Scientist: The target is a DUF6881 domain-containing protein from Labrenzia sp. VG12. The site spans several strands, their loops and a neighbouring helix, and the design is a 76-residue minibinder.

The target sequence is: MAMRYLKVVSIHGNLEEPNICYYEDDEDDHLWTRRVMEIFPDGTFGMASGEFEYGKTFLPTEGSISFDEIAAEVGVVPFVITQEEFERIWGRLLFRMRFEKGAGEALE

The starting binder is: NYILTDAQKEAELKNFEPELKIVLEKAKNDPKMTLKKIRRLGVLLIPQDEDLKDHPENKKKFMAILDKVLAEKAAQ

Modelled complex:
């Protein structure tokens, strides 16, 4: 199964929208996103897969577009990344998600 | 289970510098991006201390890139 891994930077100052997005897109299935991570200007984040959603983030409901089409959009800068980089960030955010959930429960 | 070799970690760190420069140059030239907004974006992009633990000099280098872009923006 062939996957495309992207890091997409959105250049803006809107606190409600992410600045950094990571996508795992299925090249064998219309570039459907299988996992996504979104990092917001204040460093908070969301993430989603076919199994869960965290924060404001959910899987796109349409297939993604080509790298060249993303690169042509105003205000965004796409980068092709490796699976290894994607997995490192994914594992870090999973740890943060579980820590945040556990820390909240312990204080209550 | 992904365990990166030292060479793979260094290759990923080398990719951060050109990525950072490309994004910051575009942000500098965006009239909607103030100095505060560009600084926030730059800090968000720069790898965290745990990614830089074997190369602490890279944090200083990346911050210097950000500071240079901020100085250029302020001079516009």
């Amino acid at each position: 199964m062939a996957m495309r891994y992207l890091k997409v930077v959105s250049i803006h100052g809107n606190l409600e929208e992410p600045n950094i997005c990571y996508y795992e897109d299925d090249e064998d299935d219309h570039l459907w996103t299988r996992r996504v991570m979104e990092i917001f200007p204040d460093g908070t984040f969301g993430m989603a897969s076919g199994e869960f959603e965290y924060g404001k983030t959910f899987l796109p409901t349409e297939g993604s577009i080509s790298f060249d089409e993303i690169a042509a959009e105003v205000g965004v800068v796409p980068f092709v990344i490796t699976q290894e980089e994607f997995e490192r960030i994914w594992g870090r955010l999973l740890f943060r998600m579980r820590f945040e959930k556990g820390a909240g429960e312990a204080l209550e | 289970n992904y365990i990166l070799t030292d060479a793979q970690k260094e290759a990923e760190l080398k990719n951060f510098e050109p990525e950072l420069k490309i994004v910051l140059e575009k942000a500098k030239n965006d009239p909607k991006m103030t100095l505060k907004k560009i600084r926030r974006l730059g800090v968000l992009l720069i790898p965290q201390d745990e990614d830089l633990k074997d190369h602490p000099e890279n944090k200083k280098k990346f911050m210097a890139i950000l500071d240079k872009v901020l100085a250029e923006k302020a001079a516009q």

Colleague: All the structures and binding effects here are computed, not measured, so they may be mistaken.

Scientist: Each round mutates the working design, the best binder so far. What does p.Glu12Gln do in helix 1?

Colleague: Glu12 forms a salt bridge with target Arg88. The predicted effect is neutral, so the mutation is not kept. Glutamine hydrogen-bonds to the same arginine, which probably makes up for the lost charge pair.

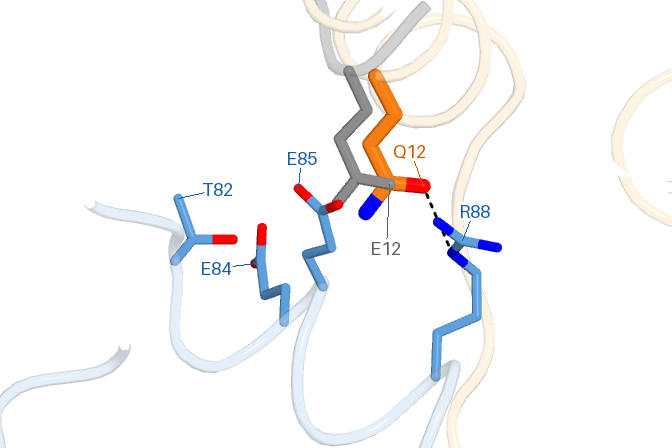
The mutation p.Glu12Gln, with the old side chain gray, the new one orange, and target Glu84, Glu85 and Arg88 blue. These views use one predicted model apiece and draw its polar contacts as dashes; the description keeps to bonds found in a majority of the models.

Scientist: And p.Lys68Glu, in helix 3?

Colleague: Lys68 has no stable contact with the target. The ranking is essentially unchanged. Glutamate finds no partner either, probably being too distant for its charge to matter.

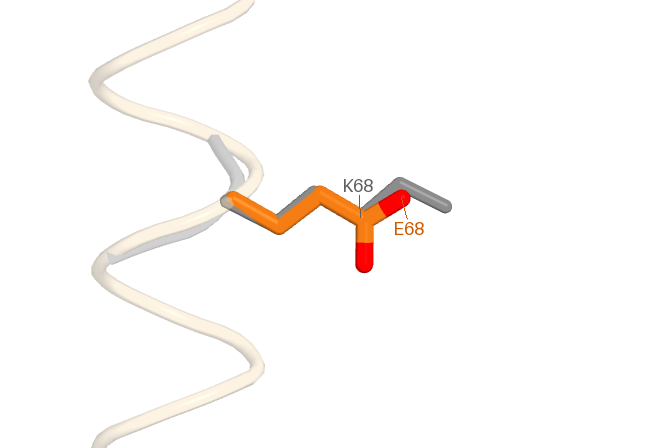
The mutation p.Lys68Glu, with no target residue near enough to draw.

Scientist: What about p.Gln8Glu, in helix 1?

Colleague: Gln8 also sits off the interface. This variant ranks about level, and its added charge stays unpaired with the target.

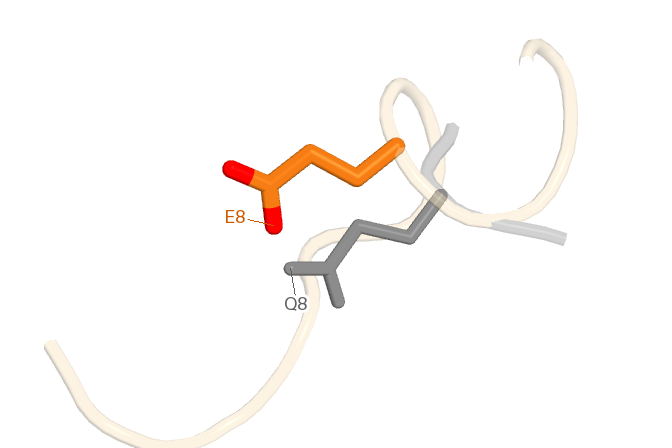
The mutation p.Gln8Glu, with the old binder overlaid on the new pose and no target residue nearby.

Scientist: How do p.Asp30Ser, p.Leu41Ala and p.Leu44Phe fare together?

Colleague: Loop residue Asp30 grazes target Ile11. In helix 2, Leu41 rests against target Ile11 and Asn19, and Leu44 against Asn19, Ile20 and Ile39. The predicted effect is strongly negative. The binder shifts: Ser30 is out of contact, Ala41 keeps only target Ile11, and Phe44 lies on target Pro41. Shrinking one leucine and enlarging the other plausibly spoils the fit, though no single mutation can be blamed.

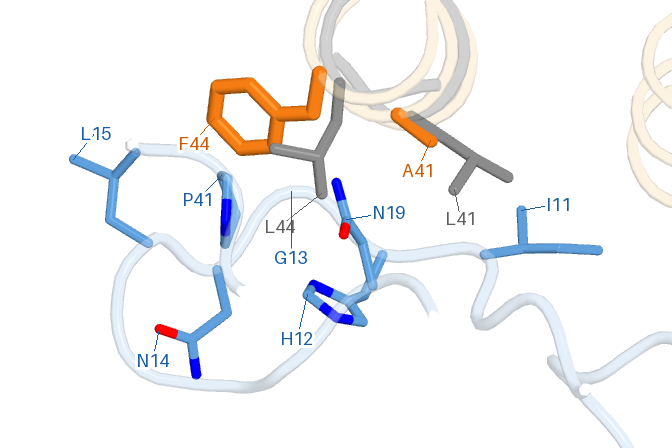
The mutations p.Leu44Phe and p.Leu41Ala near target Ile11, Asn19 and Pro41, with the old binder overlaid on the new pose.

Scientist: What happens with p.Met33Ile?

Colleague: Met33 reaches from a binder loop to target Ile11 and His12. The variant ranks worse. Isoleucine touches both residues too, while binder Glu50 stops packing against target Arg92, as it also does in neutral rounds. The contacts leave the drop unexplained; perhaps flexible methionine fits more closely than a branched side chain.

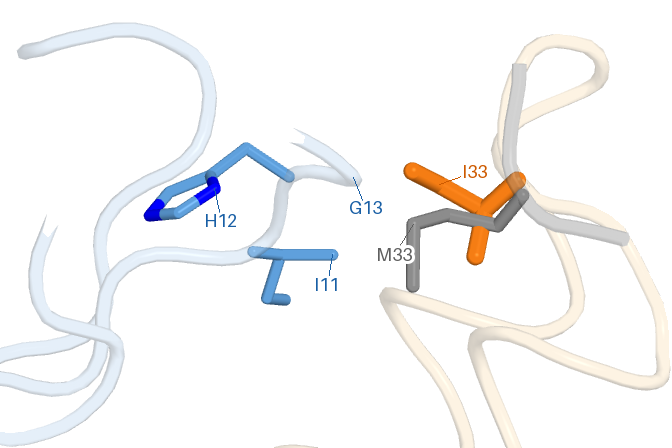
The mutation p.Met33Ile beside target Ile11, His12 and Gly13.

Scientist: And p.Arg40Lys, in helix 2?

Colleague: Arg40 lies against target Leu15 and Pro41. The ranking hardly moves. Lysine retains only Pro41, suggesting that the Leu15 contact is dispensable.

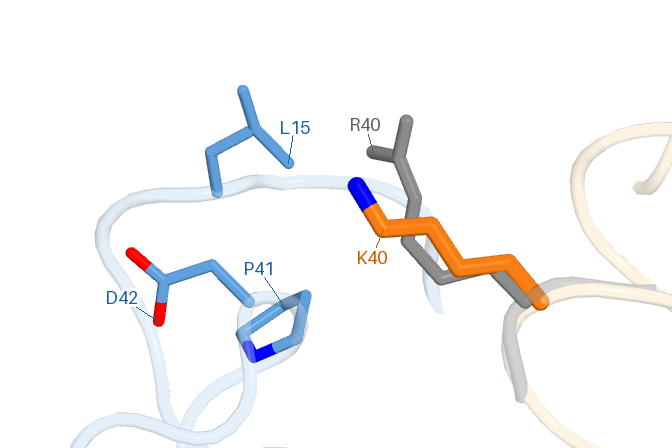
The mutation p.Arg40Lys near target Leu15, Pro41 and Asp42.

Scientist: What of p.Phe16Ile, p.Val23Ile and p.Asp51Glu in one round?

Colleague: In helix 1, Phe16 brushes target Lys7, Glu85 and Arg88, while Val23 nestles among target Val9, Ile11, Val77 and Phe79. Asp51, in helix 2, forms salt bridges with target Arg88 and Arg92. The predicted effect is neutral, so the starting binder remains the working design. Ile16 loses contact, Ile23 keeps all but target Val77, and Glu51 pairs with target Arg92 alone. These chemically similar replacements seem to preserve enough of the interface.

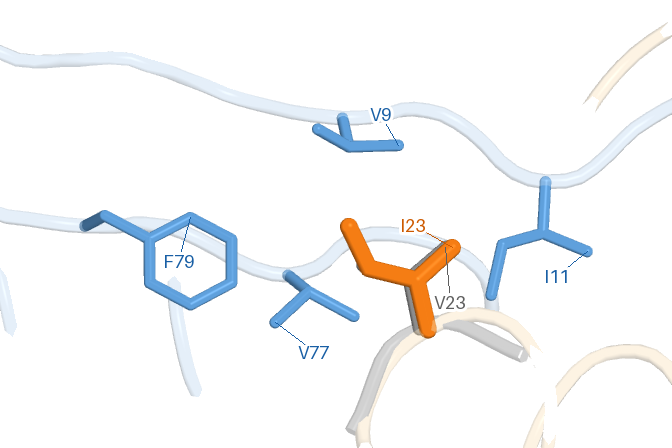
The mutation p.Val23Ile among target Val9, Ile11, Val77 and Phe79.

Scientist: How about p.Tyr2Phe, p.Lys36Glu and p.Pro47Arg?

Colleague: Tyr2, in the binder's opening loop, leans on target Glu84; Lys36 and Pro47, in helix 2, have no stable target contact. The predicted effect is positive, and all three enter the working design. Phe2 grazes target Arg88, while Glu36 and Arg47 still lack target partners. Binder Gln48 now meets target Ile20, and binder Asp51 gains a backbone hydrogen bond with target Arg92, although binder Glu50 lets go of that arginine. Removing proline may let helix 2 settle better, but this round cannot separate the three mutations.

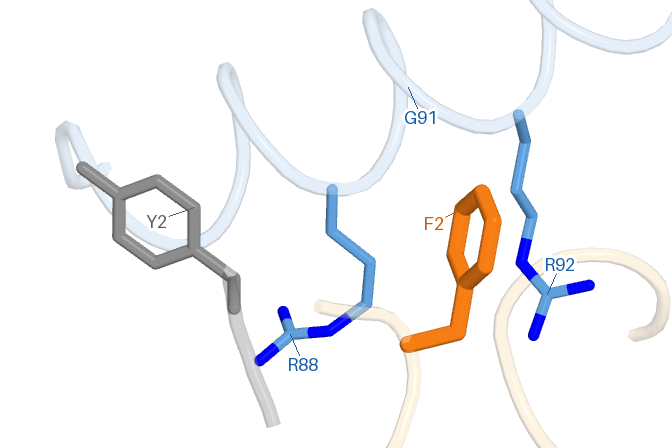
The mutation p.Tyr2Phe near target Arg88, Gly91 and Arg92, with the old binder overlaid on the new pose.

Scientist: From there, what do p.Phe2Gln, p.Arg40Asp and p.Asp51Trp do?

Colleague: Phe2 skims target Arg88, Arg40 touches target Leu15, and Asp51 has that backbone bond with Arg92. The variant ranks about the same and is set aside. Gln2 and Asp40 lose contact, but Trp51 lies against target Arg88, which also gains a salt bridge from binder Asp49. Gains and losses may cancel.

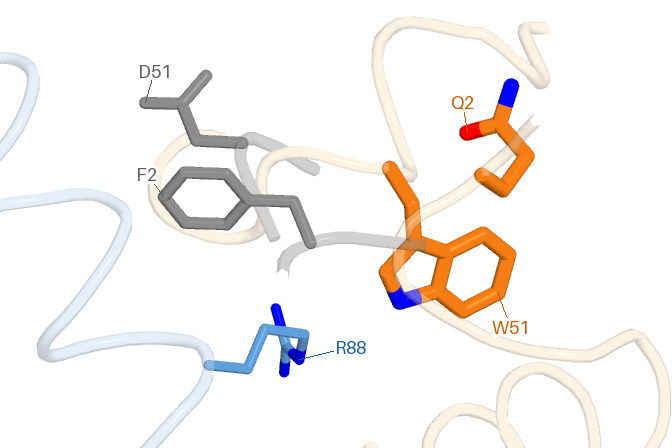
The mutations p.Phe2Gln and p.Asp51Trp near target Arg88, with the old binder overlaid on the new pose.

Scientist: And p.Val23Trp, p.Leu44Val and p.Asp51Glu?

Colleague: Val23 occupies its hydrophobic patch, Leu44 covers target Asn19, Ile20 and Ile39, and Asp51 bonds with target Arg92. This combination ranks far worse. Glu51 keeps the backbone bond, but the binder shifts. Trp23 loses target Val77 and Phe79 while hydrogen-bonding to the backbone of target Ser10, and Val44 moves to target Pro41. Tryptophan may be too bulky. Both replacements of Leu44 also accompany a shift, hinting that leucine's shape matters.

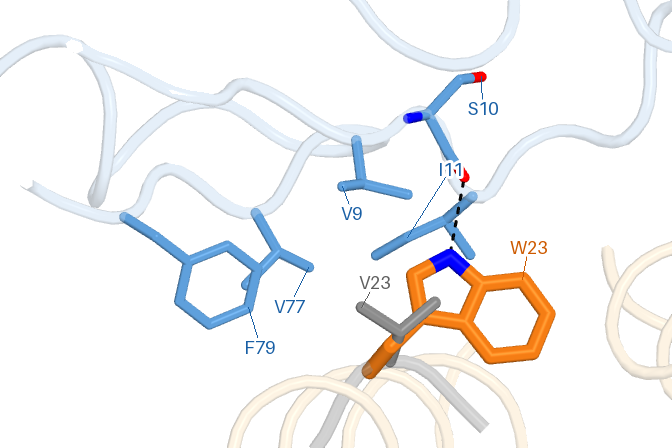
The mutation p.Val23Trp among target Val9, Ser10, Ile11, Val77 and Phe79.

Scientist: What comes of p.Glu19Arg, p.Ala27Pro and p.Met33Ser?

Colleague: In helix 1, Glu19 forms a salt bridge with target Lys7 and rests on target Phe79, while Ala27 brushes target Ile11. Met33 covers target Ile11 and His12. The predicted effect is strongly negative. The binder cannot be placed reliably, so its new contacts are unknown. Arginine could repel Lys7, proline could break the helix, and serine offers little hydrophobic surface; any of these might contribute.

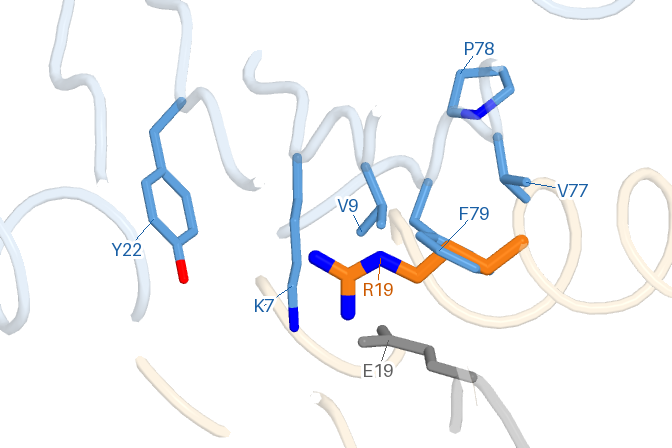
The mutation p.Glu19Arg near target Lys7, Tyr22 and Phe79, with the variant overlaid on the earlier pose.

Scientist: What about p.Asp49Ile, in helix 2?

Colleague: Asp49 has no lasting target contact in the working design. The variant ranks better, so the mutation is carried forward. Ile49 only grazes target Arg88, and binder Glu12 and Glu19 now sit near the like-charged target Glu85. These contacts do not explain the gain, though aspartate is a poor helix former and replacing it may steady helix 2.

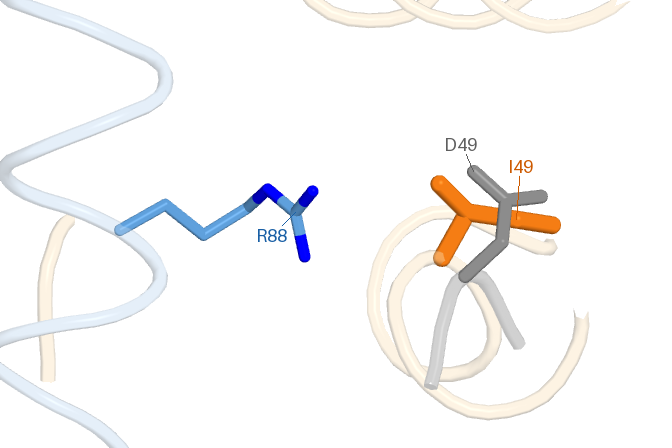
The mutation p.Asp49Ile beside target Arg88.

Scientist: How do p.Asn1His, p.Glu19Phe and p.Val23Gln fare?

Colleague: Asn1, at the binder's tip, lightly touches target Gly91 and Phe95. Glu19 still pairs with target Lys7, and Val23 sits in its hydrophobic patch. The variant ranks far worse, with no dependable placement on the target. Losing the salt bridge and putting a polar amide among hydrophobic residues are both plausible causes, but neither is tested alone.

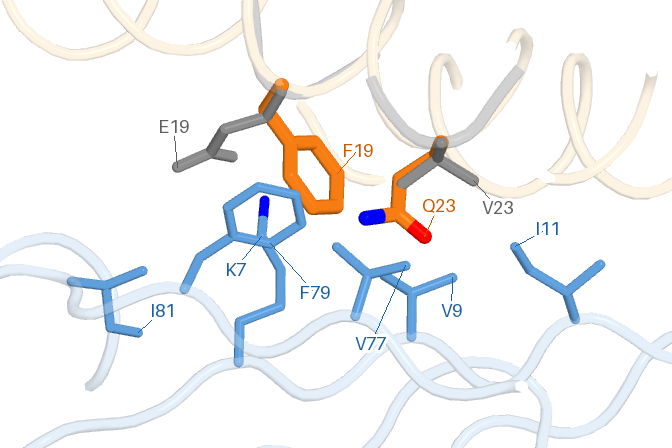
The mutations p.Glu19Phe and p.Val23Gln near target Lys7, Val9 and Phe79, with the variant overlaid on the earlier pose.

Scientist: And p.Leu45Asn, in helix 2?

Colleague: Leu45 contacts target Val9 and Ile20. The predicted effect is neutral, and leucine stays. Asparagine keeps only Ile20, and binder Val23 loses target Ile11 and Val77. Binder Lys26 picks up target Ile11, which may compensate.

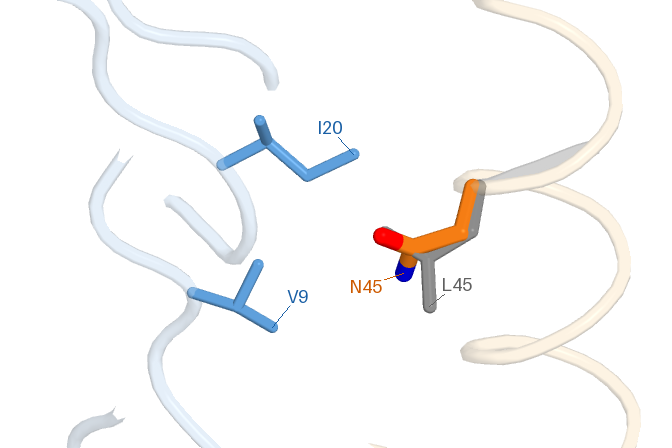
The mutation p.Leu45Asn beside target Val9 and Ile20.

Scientist: What does p.Gln48Met do, further along that helix?

Colleague: Gln48 lies against target Ile20 and Ile39, makes backbone hydrogen bonds with target Arg88 and Arg92, and has a further hydrogen bond to Arg92. The ranking holds level, so glutamine stays. Methionine keeps the packing and backbone bonds and adds target Tyr22 and Ile89, apparently trading the further hydrogen bond evenly for hydrophobic contact.

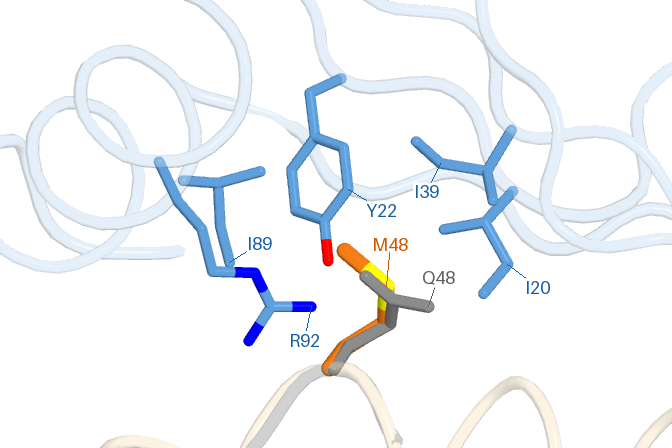
The mutation p.Gln48Met among target Ile20, Tyr22, Ile39, Ile89 and Arg92.

Scientist: And p.Phe16Val?

Colleague: Phe16 now just brushes target Lys7. Here the predicted effect is negative. Valine makes no stable contact, and binder Leu44 exchanges target Ile39 for Pro41. Isoleucine at position 16 also loses contact in an earlier, neutral combination, so that loss alone is a poor explanation. The smaller valine may support the binder's own fold less well.

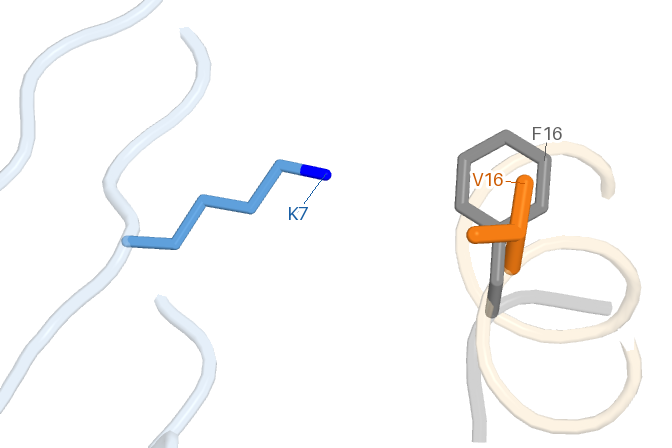
The mutation p.Phe16Val near target Lys7.

Scientist: What of p.Asn1Ser, p.Lys37Tyr and p.Arg40Tyr?

Colleague: Asn1 skims target Gly91 and Phe95. In helix 2, Lys37 rests on target Gly13, and Arg40 on target Leu15 and Pro41. The variant ranks about the same. Tyr37 keeps the glycine contact while Ser1 and Tyr40 lose their partners, suggesting that those lost contacts add little.

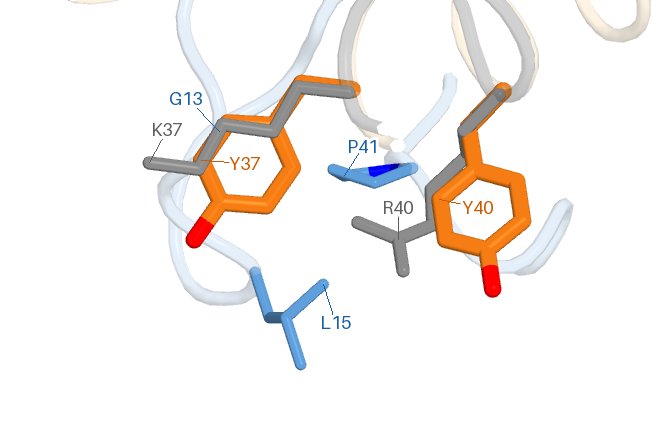
The mutations p.Arg40Tyr and p.Lys37Tyr near target Gly13, Leu15 and Pro41.

Scientist: How about p.Leu4Phe, p.Lys37Glu and p.Arg40Leu?

Colleague: Leu4, in the opening loop, touches target Arg88, and Lys37 and Arg40 sit as just described. The predicted effect is neutral. Phe4 reaches target Glu84 as well as Arg88, and binder Gln8 hydrogen-bonds to Glu84. Leu40 loses contact, while Glu37 still meets target Gly13, which appears indifferent to its partner's charge.

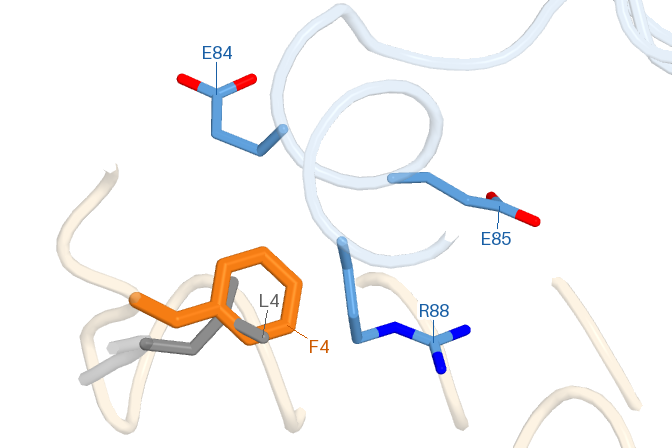
The mutation p.Leu4Phe near target Glu84, Glu85 and Arg88.

Scientist: Which design is best overall?

Colleague: The one carrying p.Tyr2Phe, p.Lys36Glu, p.Pro47Arg and p.Asp49Ile. It ranks far better than the start, and its interface is predicted with confidence.

Its sequence is: NFILTDAQKEAELKNFEPELKIVLEKAKNDPKMTLEKIRRLGVLLIRQIEDLKDHPENKKKFMAILDKVLAEKAAQ

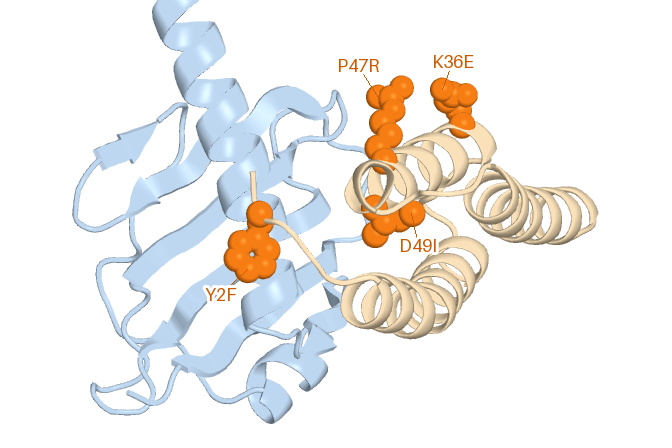
The final complex, with the target pale blue, the binder pale orange and the side chains that differ from the start as orange spheres.

Scientist: So what does this target want from a binder?

Colleague: The predictions favor a compact hydrophobic residue, valine or isoleucine, at binder position 23, facing target Val9, Ile11 and Phe79, with Glu19 nearby to pair with target Lys7. They favor leucines at 41 and 44 over target Ile11, Asn19, Ile20 and Ile39. Those preferences rest on combined mutations, whereas single mutations support keeping binder Met33 and Phe16.

Target Arg88 and Arg92 are met by acidic or hydrogen-bonding groups at binder positions 12, 48 and 51, though each accepts substitutes, as do 37, 40 and 45. The gains accompany mutations with little direct contact, including removal of proline and aspartate from helix 2. The predictions disfavor combinations that put a very bulky or polar residue at 23, remove the acid at 19, or reshape the leucines at 41 and 44.